# Substitutions in a minibinder against a Paenibacillus DUF309 protein

The binder covers a mostly helical surface on a DUF309 domain-containing protein from Paenibacillus, where aromatic and aliphatic patches lie among charged side chains, many of them basic. The binder itself has 74 residues and meets this surface with two helices. Every structure and binding outcome here is a computational prediction, and none comes from an assay.

Target sequence: MIDYPEPYLDYLIEFHVTRDYFECHEILEEYWKEQGPQDPLSHTWVGLIQIAVGQYHHRRRNVQGALKMFSQALNRLKLDHLELLGLDGSALIGIVAEKRRQLEEEGAGAAAFSDFNLPIRDASLLGKCFAKGEQIQAAWGMPSRLEEAKLIHRHTLRDRSDVIAARLAAAAARKGHSNR

Starting binder, the first running best: QSDEELEDEVEIAMAKLYDIMHPIIKKLQKIIKELKEEGEEENKEEIERLEEILFDIMNGIDNAYFDLESLEYQ

## Round 1: H22K and Y73R

When H22→K/Y73→R is introduced into the running best, predicted binding is greatly weakened. Binder H22 hydrogen-bonds to the backbone of target L157 and R158, while binder Y73 rests against target W32 and V46. Positive charges may suit these sites poorly, but the variant cannot be placed reliably, so its new contacts are unknown.

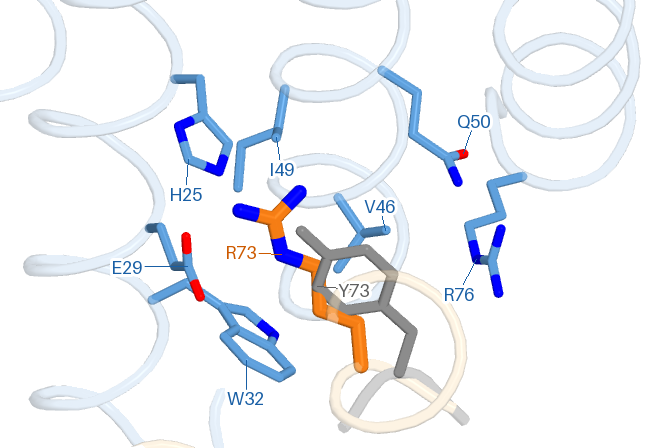
Y73→R overlaid on the earlier pose, with the old side chain gray, the new one orange, and target residues including W32 and V46 blue. Only one of the repeated predictions is pictured each time, with dashes for its possible hydrogen bonds; only those that persist from model to model count as bonds in the text.

## Round 2: E11W and D62N

Introduced into the running best, E11→W/D62→N produces a large predicted loss in binding. Binder E11 forms a salt bridge with target R167, and binder D62 pairs with target R60 while hydrogen-bonding to target Y56 and T156. No dependable pose emerges, but removing both acids from beside arginines is a plausible cause.

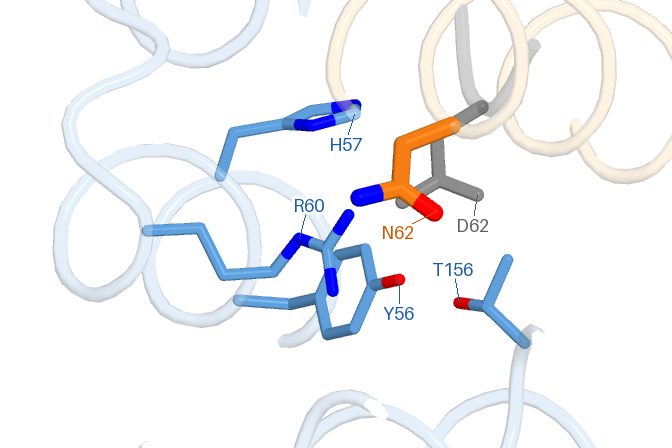
D62→N overlaid on the earlier pose, near target Y56, R60 and T156.

## Round 3: E11T and A15Y

Given E11→T/A15→Y, the model would expect essentially unaltered binding. Binder T11 touches target R167 without the salt bridge, while binder Y15 keeps alanine's contacts with target R160 and I164 and also reaches target V163 and R167. Extra packing may offset the lost charge pair. The starting design remains the running best.

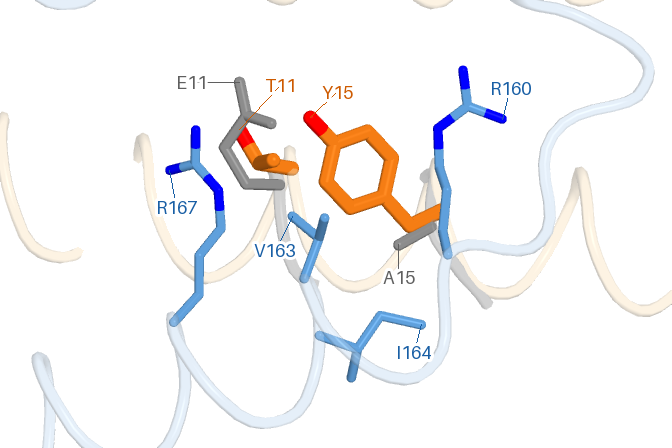
E11→T/A15→Y beside target R160, V163, I164 and R167.

## Round 4: D62L and Y65E

In silico, D62→L/Y65→E should sharply lower affinity. Leucine cannot reproduce the polar bonds of binder D62, and glutamate replaces a ring that only grazes target H25. The variant's placement is uncertain, and although both losses involving D62 suggest it matters, neither isolates it.

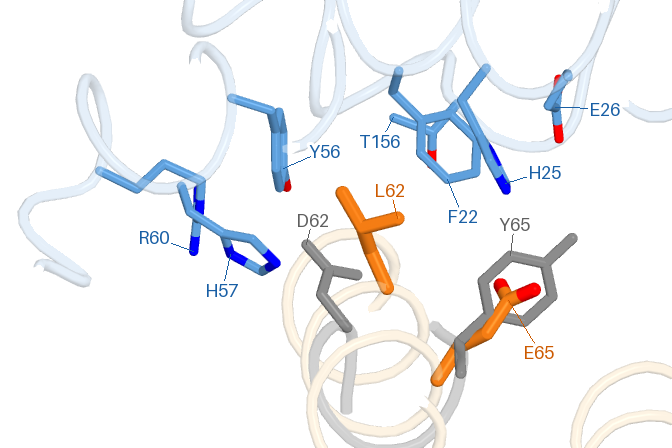
D62→L/Y65→E with target H25, Y56, R60 and T156.

## Round 5: H22N and Y73R

When H22→N/Y73→R is introduced, predicted binding is weakened. The substitutions again affect contacts with target L157, W32 and V46, and again leave no trustworthy pose. The loss is milder than in round 1, suggesting that, alongside binder R73, position 22 tolerates asparagine better than lysine, perhaps because the neighbouring target loop carries arginines.

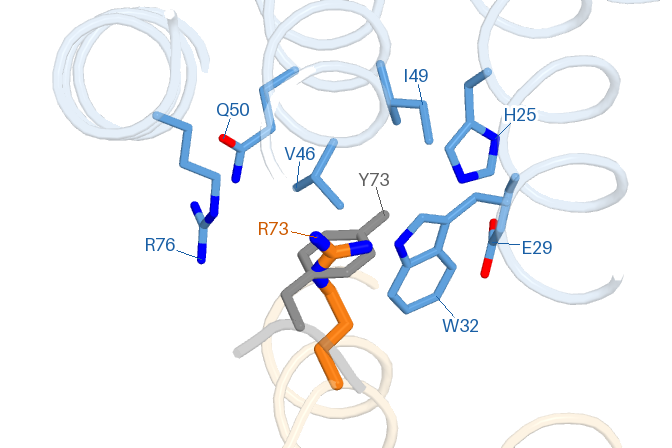
Y73→R overlaid on the earlier pose, near target E29, W32 and V46.

## Round 6: I61F and S70E

Introduced into the running best, I61→F/S70→E produces a predicted gain in binding. Neither original residue touches the target consistently. Binder F61 now lies against target H155 and T156, while binder E70 hydrogen-bonds to target Q50, touches target Q72 and forms a salt bridge with target R76. Both larger side chains seem to reach unused surface, and both are carried forward.

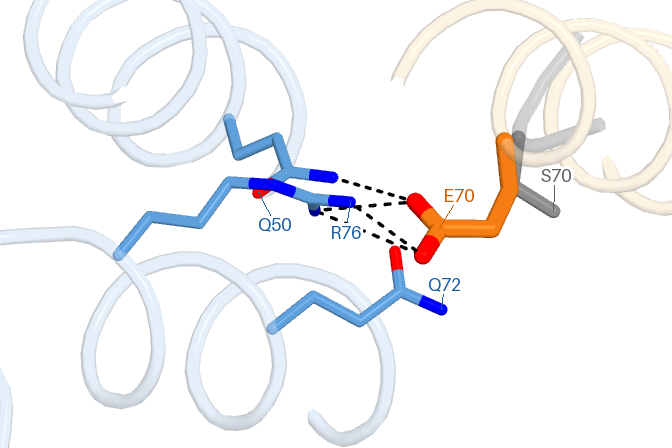
S70→E with target Q50, Q72 and R76.

## Round 7: I12Q and F66I

Given I12→Q/F66→I, the model would expect diminished binding. Binder I12 touches target A171, whereas Q12 finds no lasting partner. Binder F66 nestles among target F22, H25, V53, Y56 and H57, but I66 meets target H57, G65, K68 and M69 in a shifted pose. A smaller, branched side chain probably fills this aromatic pocket poorly.

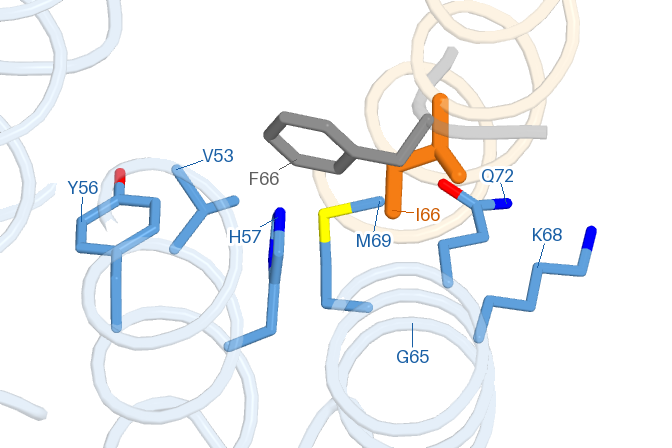
F66→I among target Y56, H57, K68 and M69.

## Round 8: E11D and E69I

In silico, E11→D/E69→I should greatly lower affinity. In the running best, binder E11 pairs with target K33, and binder E69 hydrogen-bonds to target H25. Aspartate has less reach and the isoleucine side chain cannot hydrogen-bond, but without a reliable pose either explanation is tentative.

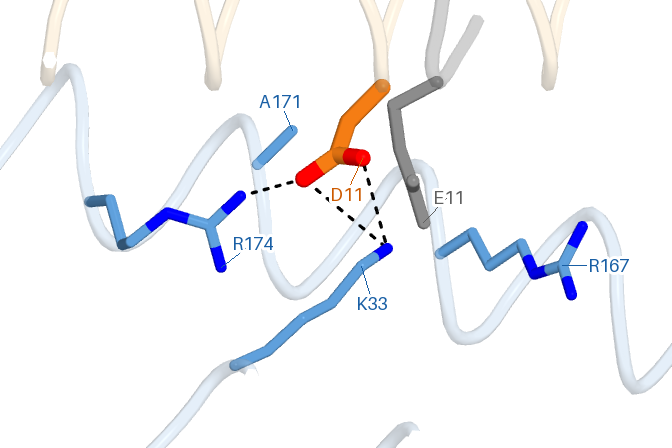
E11→D near target K33, R167, A171 and R174.

## Round 9: E9D and F66Y

When E9→D/F66→Y is introduced, predicted binding is weakened. Binder position 9 has no persistent target contact with either acid. Binder Y66 still touches target H25, V53 and H57 but loses target F22 and Y56, suggesting that the pocket accommodates the added hydroxyl poorly.

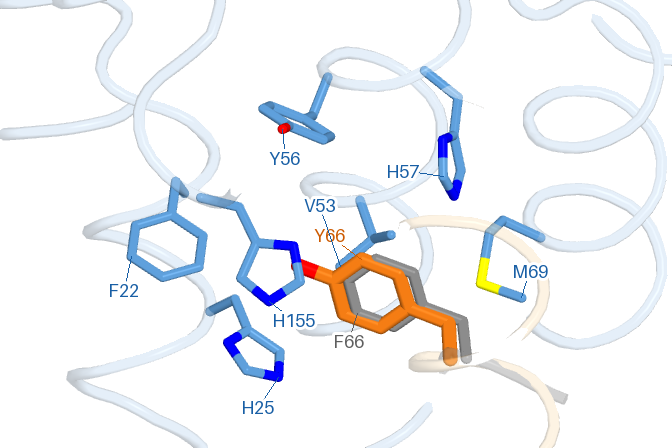
F66→Y among target F22, H25, V53, Y56 and H57.

## Round 10: Y18F and E69M

Introduced into the running best, Y18→F/E69→M produces a large computed loss in binding. Phenylalanine lacks the hydroxyl that lets binder Y18 bond to the backbone of target R158, and methionine removes the acid facing target H25. Those hydrogen bonds may both matter, though the variant has no well-defined placement to confirm this.

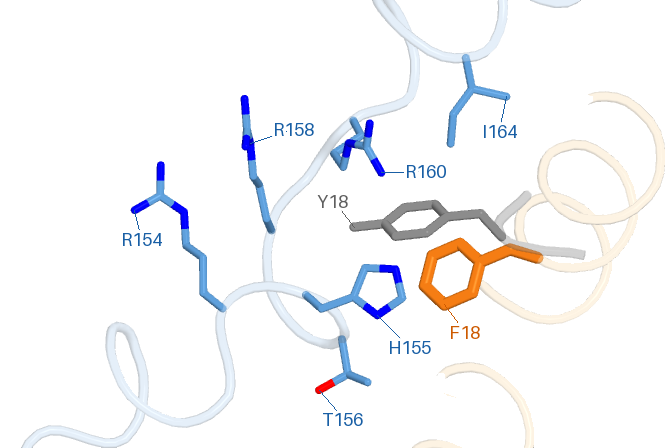
Y18→F overlaid on the earlier pose, near target R158, R160 and I164.

## Round 11: D8P and Y73Q

Given D8→P/Y73→Q, the model would expect greatly diminished binding. Proline removes the acid paired with target R174 and may distort the binder's first helix. Glutamine offers target W32 and V46 less hydrophobic surface than tyrosine does. The modelled complex is too uncertain to separate these possibilities.

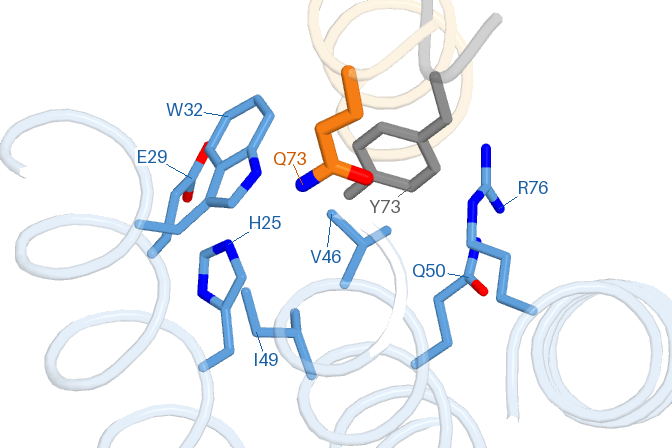
Y73→Q near target W32, V46 and I49.

## Round 12: E69H and E72M

In silico, E69→H/E72→M should lower affinity. Both original glutamates sit near the like charge of target E29. However, binder H69 loses the hydrogen bond to target H25 and only brushes target E29, while binder M72 scarcely reaches target W32. The lost bond may outweigh any relief from repulsion. The round 6 design remains the running best.

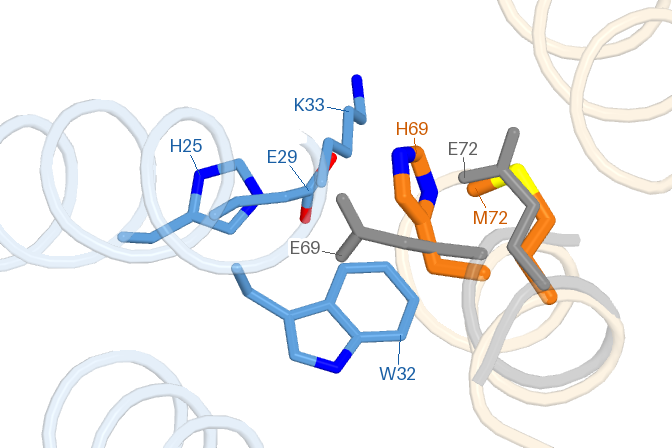
E69→H/E72→M with target H25, E29, W32 and K33.

## Round 13: E7R and M14K

When E7→R/M14→K is introduced, predicted binding is improved. Neither position engages the target steadily beforehand. Binder R7 now lies against target W32, and binder K14 forms a salt bridge with target E29, despite the nearby positive charges of target K33 and R167. Either new contact could explain the gain, and both substitutions are kept.

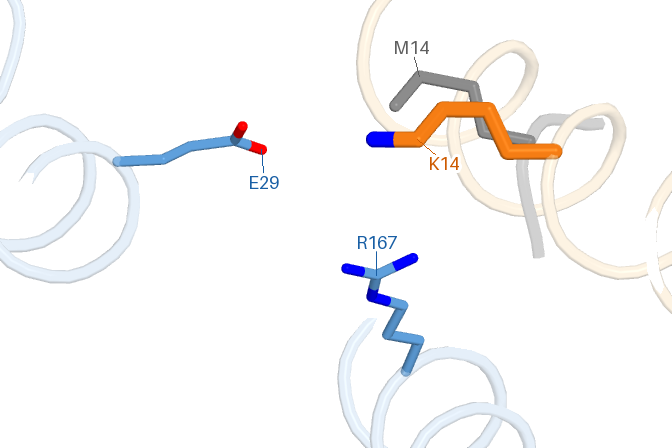
M14→K with target E29 and R167.

## Round 14: E70S and Y73R

Introduced into the running best, E70→S/Y73→R produces a large predicted loss in binding. Binder S70 gives up the bonds to target Q50 and R76. Binder R73 still touches target W32 and V46 and replaces tyrosine's hydrogen bond to target E29 with a salt bridge, while binder K14 loses its own bridge to that residue. The new charge pair may merely displace an existing one.

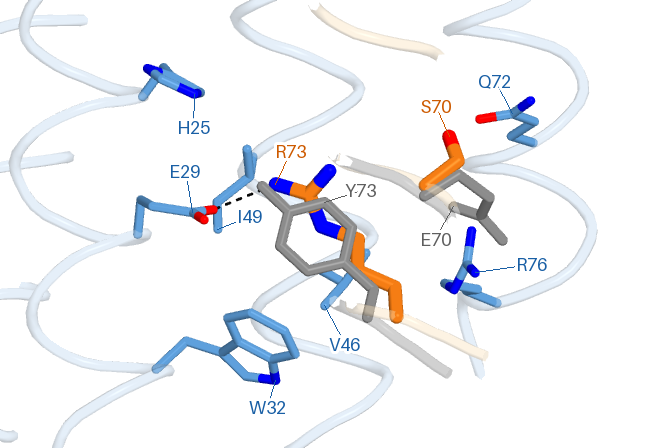
E70→S/Y73→R near target E29, W32, Q72 and R76, with the old binder overlaid on the new pose.

## Round 15: R7E and Y73R

Given R7→E/Y73→R, the model would expect diminished binding. Binder position 7 loses contact with target W32, and binder R73 again pairs with target E29 as the bridge from binder K14 disappears. Since round 14 shares Y73→R and fares worse, binder E70 appears more valuable than R7 in this setting.

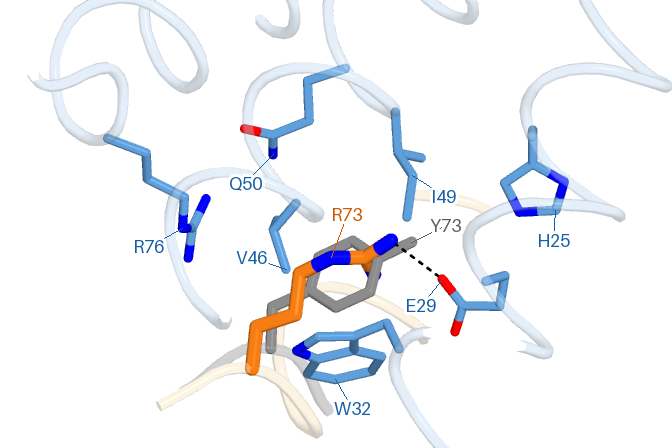
Y73→R with target E29, W32, V46 and R76.

## Round 16: D8Y and E72M

In silico, D8→Y/E72→M should raise affinity. Binder position 8 trades a salt bridge with target R174 for packing along target A171, A172 and K175. Binder M72 removes a negative charge beside target E29 and settles against that residue and target W32. Both are kept, though their shares of the gain are unknown. The presence of M72 here hints that E69→H drives the loss in round 12.

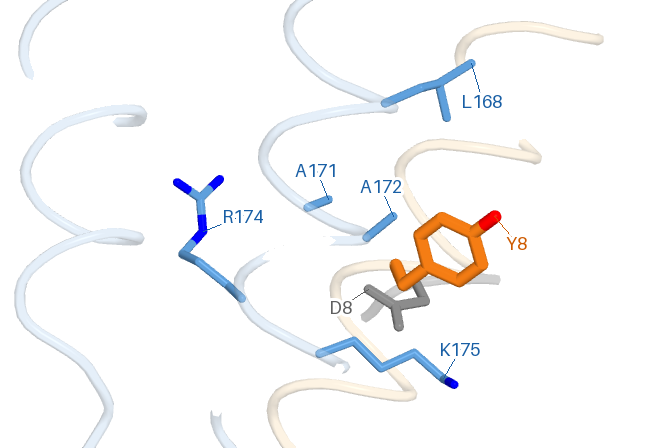
D8→Y beside target A171, A172, R174 and K175.

## The resulting design

The best design overall comes from round 16. It carries E7→R/D8→Y/M14→K/I61→F/S70→E/E72→M and is predicted to bind far better than the start.

Final sequence: QSDEELRYEVEIAKAKLYDIMHPIIKKLQKIIKELKEEGEEENKEEIERLEEILFDIMNGFDNAYFDLEELMYQ

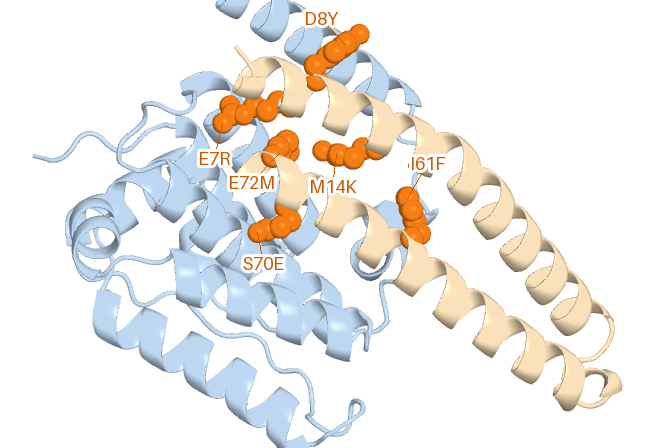
The final complex, with the target pale blue, the binder pale orange, and side chains that differ from the start as orange spheres.

## What this target wants

Because substitutions come in pairs, preferences at single positions are inferences. The predictions favor aromatic packing: binder F66 in the pocket around target F22 and Y56, binder Y73 against target W32 and V46, binder F61 beside target H155, and binder Y8 along target A171 to K175.

They also favor specific polar partners: binder D62 for target R60 and Y56, binder E69 for target H25, and binder E70 for target Q50 and R76, with binder Y18 and H22 bonding to the target backbone. Around target E29 and W32, they favor binder R7, K14 and an uncharged M72.

The changes to avoid, on these predictions, are isoleucine or tyrosine at binder position 66, arginine or glutamine at 73, proline at 8, and replacements that give up the hydrogen bonds at 18, 22, 62, 69 or 70.